# An antibody Fv against a Nif11 domain-containing protein

The target is a Nif11 domain-containing protein, and the sequence used here may be just one domain of it. The site is a largely helical surface with an adjoining loop, where acidic side chains are interspersed with methionines, other hydrophobic residues and a few arginines.

Target sequence: MITRDTLASQLRDYLQRRITRAALVDWAEHAMMDEEFDNQDFETIREITGRLGLADVREFGLTWEDFEGYLSRLGYRAKVDVVQAS

Starting Fv: VH: QVQLLESGAELARPGASVKLSCKASGYTVTSYLLQWVRQRPGQGLEWIGAIIPSSGATRYSQKFKGKATLTADTSSSTASMQLSSLASEDSAVYYCARRAYPMVYWGQGTSVTVSS VL: DIQMTQSPSSLSASLGGKVTITCKANQDILNFLAWYQHKPGKGPRLLIYYSSKLKSGISSRFSGSGSGRDYSFSISNLEPEDAATYYCLQYLTEPFTFGGGTKLEIK

Folding the sequences together gives this model.
């Protein structure tokens, strides 16, 4: 089942570079085809998941602002720390 | 950019089978869903089904179960649809399309003509 | 299966004018509706998705609205290139189903 939390975890893992864009797209495509979506927030979760399935398409590439917006709609905030490379 | 190149026109006799292909180019990732749609002469568009090439998972409209068989070859970035037991009502233009709901990129279409 | 009733089936309009096409579903499709432009010899072109969202790179002369079962699509400031057949698509539930199409002529 796809919930606001499982979707937010995929977005976080991509932004933290734990999964690739290709893996995010693959996950989204499988979710849209084979998974059930939580009735809570169904429209939002399904819309975002479907949009992630286009993330590897040039005209649909996602910006930081897009990801920040998606996380906000799911009830999350993104915070970026800039650290000195050593 | 993504391009979907479909195989060439097919002429077939009733009862035969044809295999249509759809090759993705400009992008080598095999984790995208491909869908198939047809248009019969003078008719609207009909959704046939979909395949995820990475897993081979398929979904079909009930109307096309037993008529269409979807396969994919990830090494060549090619999806295929076999149409079996062809009849005159199977004469149509067949499109493949790159998924994300809804379909965004479409092939140019493959004409299939079934004649006696 | 979800059935889509699209109207009108054909339409003629003047350059610079505006047209509106409608699709009605036989059940709530929760805004999972797209609009396509189709010209002979080419694959369909996505214009609008999720009822009202304009695909990147598509002119803002195209617009969509609606909810529930009732959806509308409009083209403003008509140009000669807008002559085509337009289809709605519901993509909430498989099998995905298209409206019957609207053939637009520009006179």
């Amino acid at each position: 089942m796809i919930t606001r939390d499982t979707l937010a975890s995929q977005l976080r893992d991509y932004l933290q570079r734990r999964i690739t864009r290709a893996a995010l797209v693959d996950w989204a495509e499988h979710a849209m085809m084979d998974e059930e979506f939580d009735n809570q927030d169904f429209e939002t979760i399904r819309e975002i998941t479907g949009r992630l399935g286009l993330a590897d398409v040039r005209e649909f590439g996602l910006t930081w602002e897009d990801f920040e917006g998606y996380l906000s709609r799911l009830g999350y905030r993104a915070k970026v720390d800039v650290v000195q490379a050593s | 950019q993504v391009q979907l190149l479909e195989s060439g026109a097919e002429l077939a006799r009733p009862g035969a089978s044809v295999k249509l292909s759809c090759k993705a180019s400009g992008y080598t990732v095999t984790s995208y869903l491909l869908q198939w749609v047809r248009q019969r002469p003078g008719q609207g568009l009909e959704w046939i089904g979909a395949i995820i090439p990475s897993s081979g998972a398929t979904r079909y409209s009930q109307k096309f179960k037993g008529k269409a068989t979807l396969t994919a070859d990830t090494s060549s970035s090619t999806a295929s649809m076999q149409l079996s037991s062809l009849a005159s009502e199977d004469s149509a233009v067949y499109y493949c399309a790159r998924r994300a709901y809804p379909m965004v990129y479409w092939g140019q279409g493959t004409s299939v003509t079934v004649s006696s | 299966d979800i059935q889509m009733t699209q109207s009108p089936s054909s339409l003629s309009a003047s350059l610079g004018g505006k047209v509106t096409i409608t699709c009605k579903a036989n059940q709530d499709i929760l805004n999972f509706l797209a609009w396509y432009q189709h010209k002979p010899g080419k694959g369909p072109r996505l214009l609008i998705y999720y009822s009202s969202k304009l695909k990147s790179g598509i002119s803002s002369r195209f617009s969509g609205s609606g909810s529930g079962r009732d959806y509308s699509f409009s083209i403003s400031n008509l140009e000669p290139e807008d002559a085509a057949t337009y289809y709605c698509l519901q993509y909430l539930t498989e099998p995905f189903t298209f409206g019957g199409g609207t053939k637009l002529e520009i006179k």

Binder residues carry H: for the heavy chain or L: for the light chain, while target residues have no prefix. Numbering runs sequentially along each chain and follows no antibody scheme. All structures and binding effects here are computed predictions, not experimental measurements. Each variant is made from, and compared with, the best design so far, called the current lead.

## The heavy-chain loops at E29 and M32

The way I see it, H:Y32T is a predicted loss for binding. In the starting design, this CDR-H1 tyrosine hydrogen-bonds to E29 through its backbone. Threonine has the same backbone groups, yet the variant cannot be placed reliably on the target, so the contacts do not explain the loss.

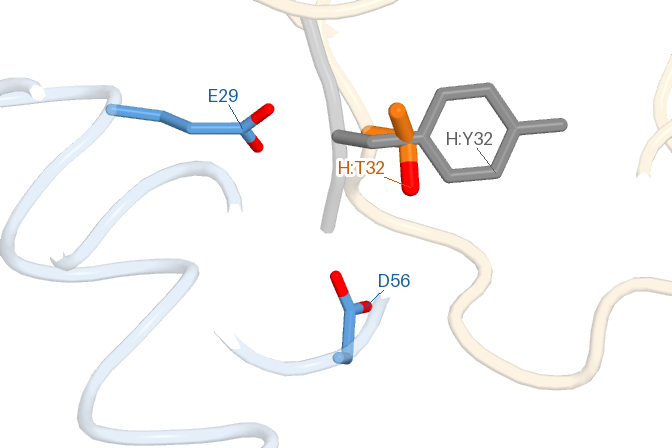
H:Y32T near E29 and D56, with the old side chain in gray, the new one in orange and target residues in blue. In every panel, a dashed line is a polar contact in that particular model; the text follows the consensus of the predictions, so the two can differ.

For H:Y101E, the predicted verdict is a greatly impaired binder. The CDR-H3 tyrosine rests against M32, whereas the glutamate variant has no dependable bound structure. A charged carboxylate is probably a poor replacement for an aromatic ring beside methionine. The starting design remains the current lead.

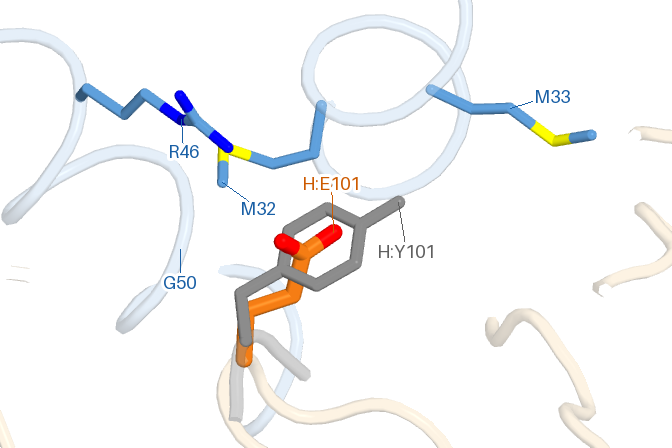
H:Y101E laid onto the earlier design's pose, with M32, M33, R46 and G50.

## CDR-L3 and CDR-H2 around M33 and R46

If the binder receives L:E94M, it is expected to bind more strongly. The CDR-L3 glutamate has no consistent target partner, while methionine reaches M33. A flexible nonpolar side chain plausibly suits that neighbor, and removing a negative charge may help against an acidic target.

Elsewhere, H:R99 gains contact with V57 and L:Y50 hydrogen-bonds to E47. The salt bridge from H:R98 to E29 disappears, as do hydrogen bonds from H:Q1 to R58 and from the L:Y91 backbone to R46, so the effect may not be purely local. This variant becomes the current lead.

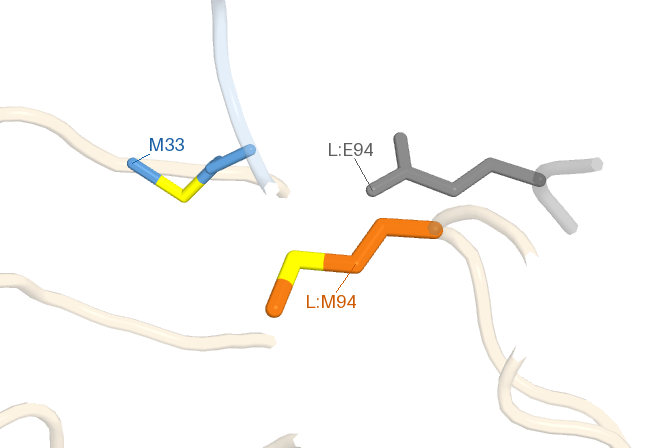
L:E94M beside M33.

When the binder is modified through L:L92S, its predicted affinity falls sharply. This CDR-L3 leucine uses its backbone to hydrogen-bond to R46, and with serine the binding arrangement becomes uncertain. Serine could make the same bond, so the leucine side chain may matter for holding the loop in position.

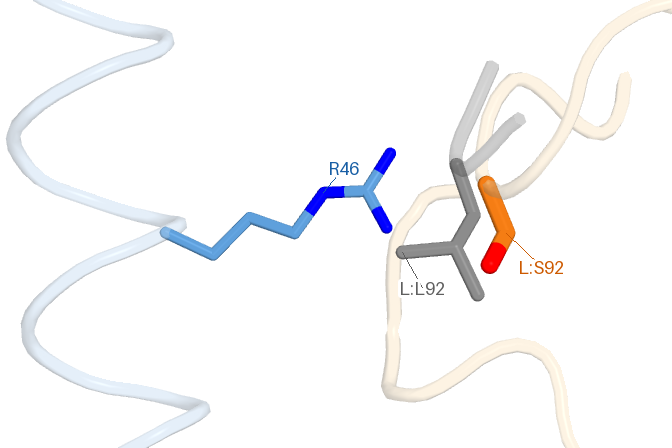
L:L92S beside R46.

Consider H:R59L, which is predicted to worsen binding. The CDR-H2 arginine lies against M33, hydrogen-bonds to that residue's backbone and forms a salt bridge with D34. No trustworthy complex emerges with leucine. It could offer nonpolar contact but neither polar interaction, which is a likely reason for the loss.

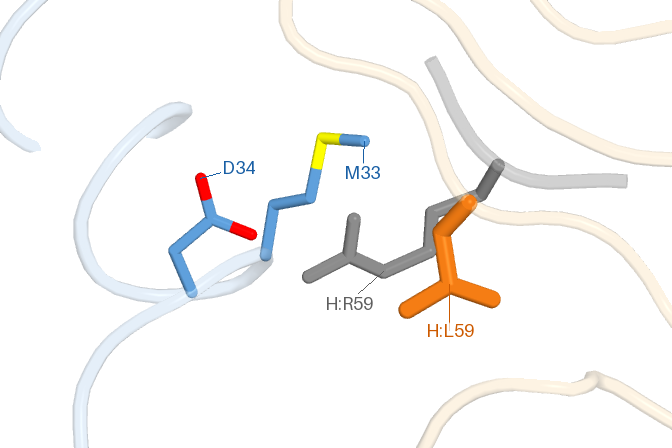
H:R59L with M33 and D34.

## Framework and CDR-H1 contacts at F60 and E29

Following L:Y49M, predicted affinity stays about level with that of the current lead. The framework tyrosine contacts F60, and methionine touches both F60 and L54. Nearby, L:Y50 gives up its hydrogen bond to E47 to lie against R51 and bond to its backbone, while L:K53 comes close to the similarly charged R51. These gains and costs may cancel, and the substitution is not kept.

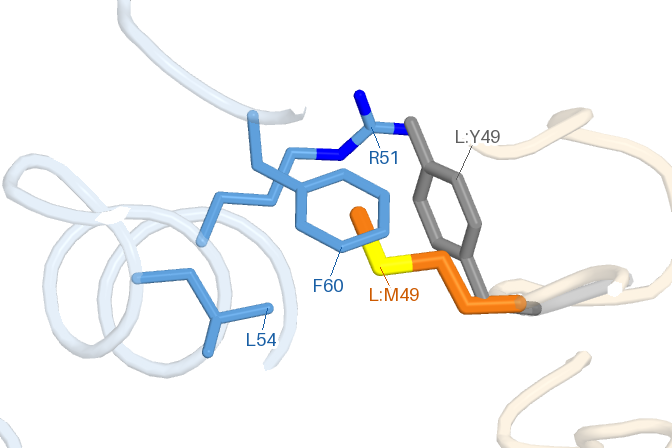
L:Y49M with R51, L54 and F60.

As I read it, H:L33Y is close to a non-event for predicted binding. The CDR-H1 leucine touches E29 and hydrogen-bonds to it through the binder's backbone. Tyrosine still touches E29, bonds to the backbone of E29 and also reaches M33. There seems to be room for a ring, but added contact need not bring an advantage. Leucine stays.

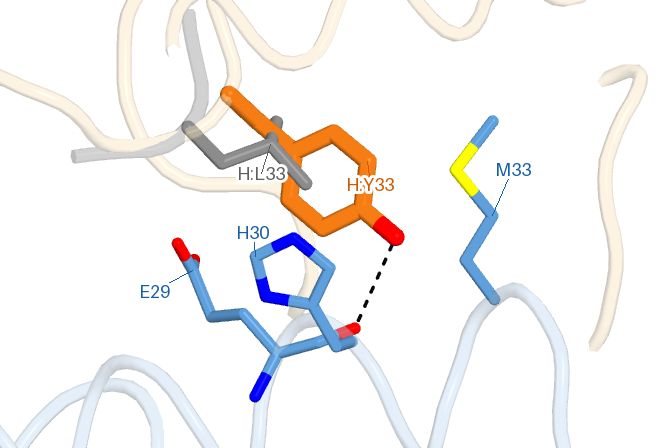
H:L33Y with E29, H30 and M33.

## CDR-H3 and CDR-L1 between M32 and the target loop

The computed verdict on H:P102Y is a severely impaired binder. This CDR-H3 proline only grazes L54, and the tyrosine variant has no clear placement on the target. So little direct contact hardly accounts for the result. Proline restricts backbone geometry and may shape the loop for its neighbors, or tyrosine may simply be too large here.

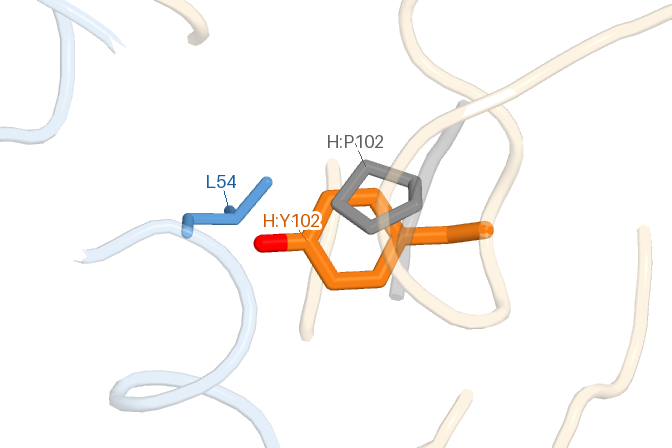
H:P102Y beside L54.

If the binder carries H:R99L, it is expected to bind less strongly. In the current lead, this CDR-H3 arginine forms salt bridges with E29 and D56 and lies along L54 and V57. Leucine preserves the nonpolar contacts but cannot pair with the acids, which suggests that the charge matters.

H:I52 gains contact with E29 and L:L92 with F42. Against that, L:Y49 leaves F60, and the hydrogen bonds from H:Y101 to the M32 backbone and from L:Y50 to E47 are lost.

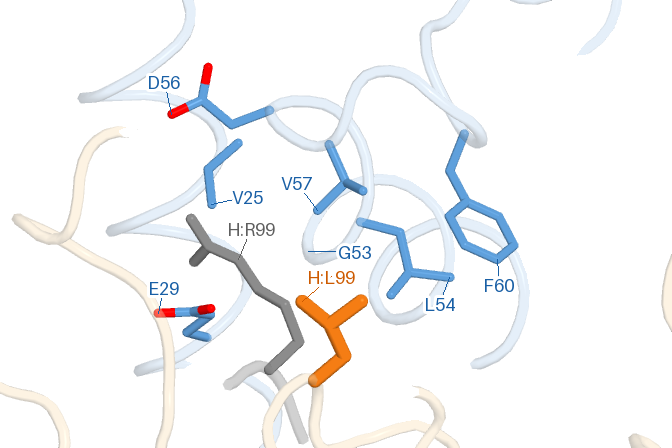
H:R99L with target residues including E29, L54, D56 and V57.

With the binder modified through H:Y101L, its modelled affinity falls. Tyrosine sits against M32 and G50 and hydrogen-bonds to the M32 backbone. Leucine retains only the packing with M32, although L:L92 picks up F42. Hydrophobicity alone appears insufficient here, since tyrosine also supplies reach, a flat face and a hydroxyl.

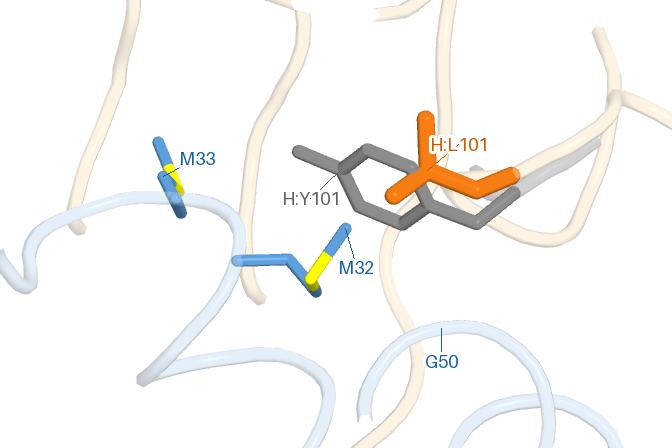
H:Y101L with M32, M33 and G50.

Consider L:F32Y, which worsens predicted binding by a wide margin. The CDR-L1 phenylalanine nestles among M32, R46 and E47, while the tyrosine variant yields no reliable complex. The only addition is a hydroxyl, which may lack room or be buried without a partner. The current lead still carries L:E94M alone.

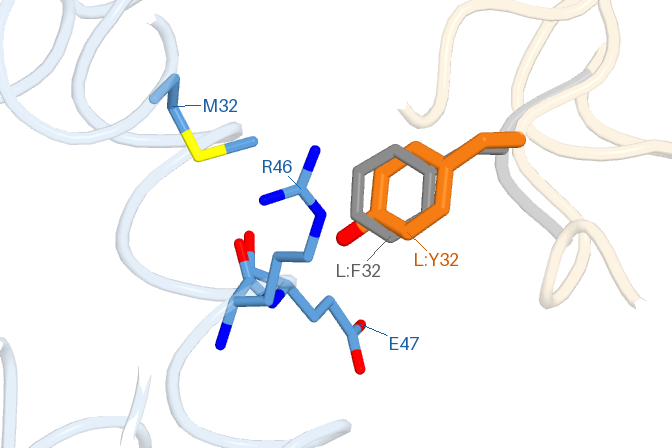
L:F32Y with M32, R46 and E47.

## Heavy-chain positions near D56, V57 and E59

Following H:Y105F, predicted affinity increases over the current lead. Either ring at this CDR-H3 position contacts V57, but phenylalanine gives up the hydrogen bond to E59. H:R99 also loses its salt bridge with E29.

These lost contacts do not explain a gain. One possibility is that the bond to E59 fails to repay the cost of stripping water from its partners. H:Y105F joins L:E94M in the current lead.

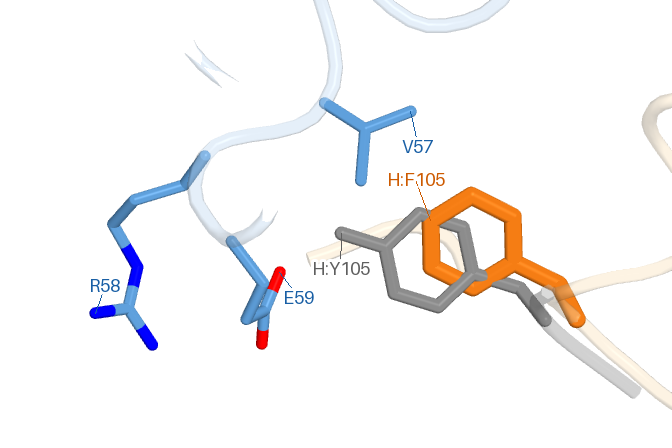
H:Y105F with V57, R58 and E59.

The way I see it, H:Y32T on this background is a large predicted gain for binding. Here the tyrosine contacts V25, E29 and D56 and hydrogen-bonds to D56, whereas threonine touches only E29. Again, the contacts offer no direct explanation.

The same substitution was unfavorable in the starting design, so its effect depends on L:E94M, H:Y105F or both. Perhaps a smaller side chain lets the loops settle better only in that altered setting. The current lead now carries all three substitutions.

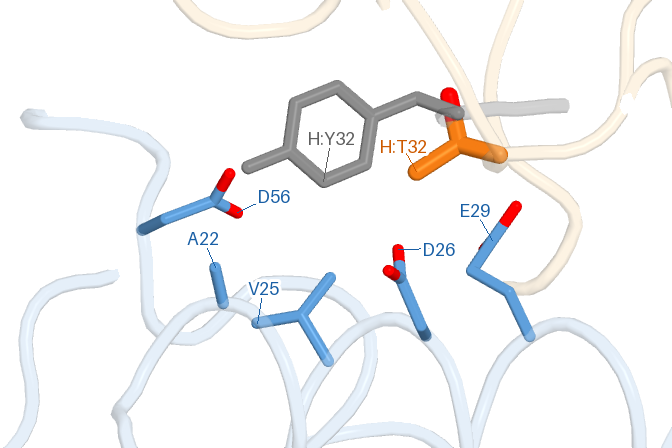
H:Y32T with A22, V25, D26, E29 and D56.

For the reversal H:F105Y, the predicted verdict is an impaired binder. Contact with V57 persists and the hydrogen bond to E59 returns. Phenylalanine is thus preferred with either H:Y32 or H:T32, consistent with a hydroxyl that costs more than it contributes. H:F105 stays.

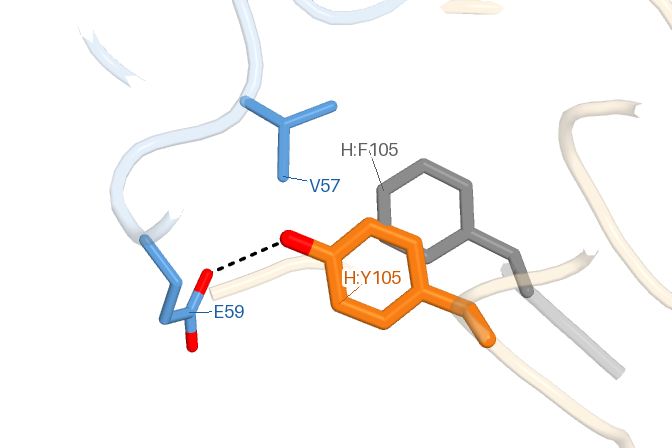
H:F105Y with V57 and E59.

## The surfaces around F60 and G50

If the binder is given L:Y49N, it is expected to bind far less strongly. Asparagine still touches F60, as tyrosine does, and L:L46 joins that contact, but L:K53 approaches the positive R51. That charge pairing also appears in the roughly neutral L:Y49M variant, so it is unlikely to be the whole cause. More probably, F60 needs a sizable nonpolar surface, which tyrosine and methionine offer and a small amide does not.

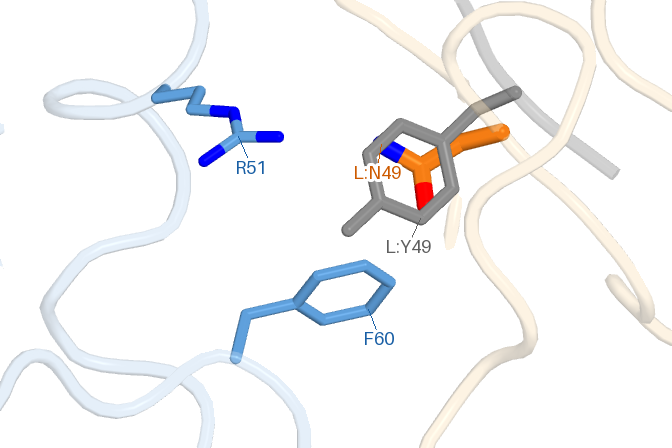
L:Y49N with R51 and F60.

When the current lead is modified through H:Y101E, its predicted affinity falls steeply. Glutamate keeps contact with G50, reaches L54 and forms a salt bridge with R46, while L:K55 pairs with E59. However, both the packing against M32 and the hydrogen bond to its backbone vanish. Together with the earlier glutamate and leucine variants, this suggests that tyrosine's fit at M32 is worth more than the new salt bridges.

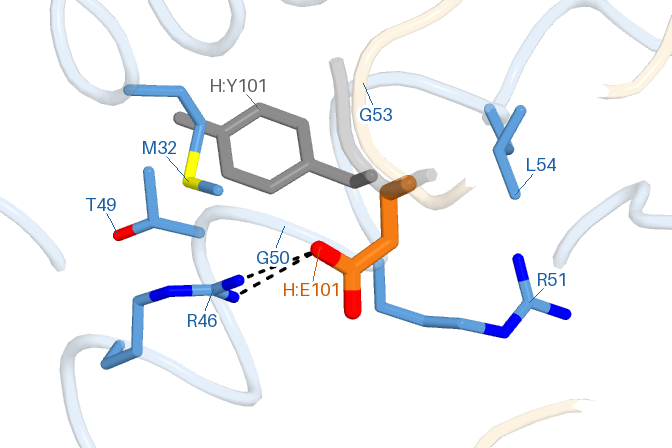
H:Y101E with target residues including M32, R46, G50 and L54.

## The whole interface

The best design carries L:E94M, H:Y105F and H:Y32T. It is predicted to bind far better than the starting Fv, and its interface is modelled with confidence.

Final Fv: VH: QVQLLESGAELARPGASVKLSCKASGYTVTSTLLQWVRQRPGQGLEWIGAIIPSSGATRYSQKFKGKATLTADTSSSTASMQLSSLASEDSAVYYCARRAYPMVFWGQGTSVTVSS VL: DIQMTQSPSSLSASLGGKVTITCKANQDILNFLAWYQHKPGKGPRLLIYYSSKLKSGISSRFSGSGSGRDYSFSISNLEPEDAATYYCLQYLTMPFTFGGGTKLEIK

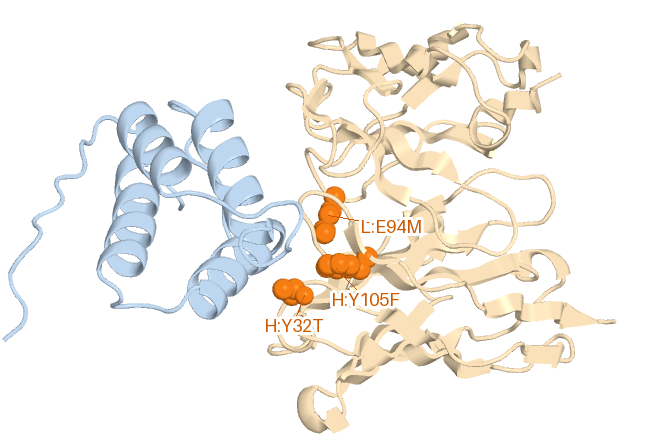
The final complex, with the target in pale blue, the binder in pale orange and the side chains changed by L:E94M, H:Y105F and H:Y32T as orange spheres.

The predictions favor a CDR-H3 with tyrosine at H:101 against M32 and G50, arginine at H:99 beside L54 and D56, and proline at H:102. Around M33, they favor arginine at H:59 and methionine at L:94. Near R46, they prefer phenylalanine at L:32 and leucine at L:92. On the target loop, V57 is best served by phenylalanine at H:105, and F60 by a large, mostly nonpolar residue at L:49. Beside E29, H:33 accepts leucine or tyrosine, while threonine at H:32 is favored only in the background containing the other two substitutions.

They disfavor a negative charge at H:101, leucine in place of H:Y101, H:R59 or H:R99, small polar residues at L:49 and L:92, tyrosine at H:102, and ring hydroxyls at L:32 and H:105. An added hydrogen bond or salt bridge does not guarantee better predicted binding to this target, so each substitution is best judged in the design that will carry it.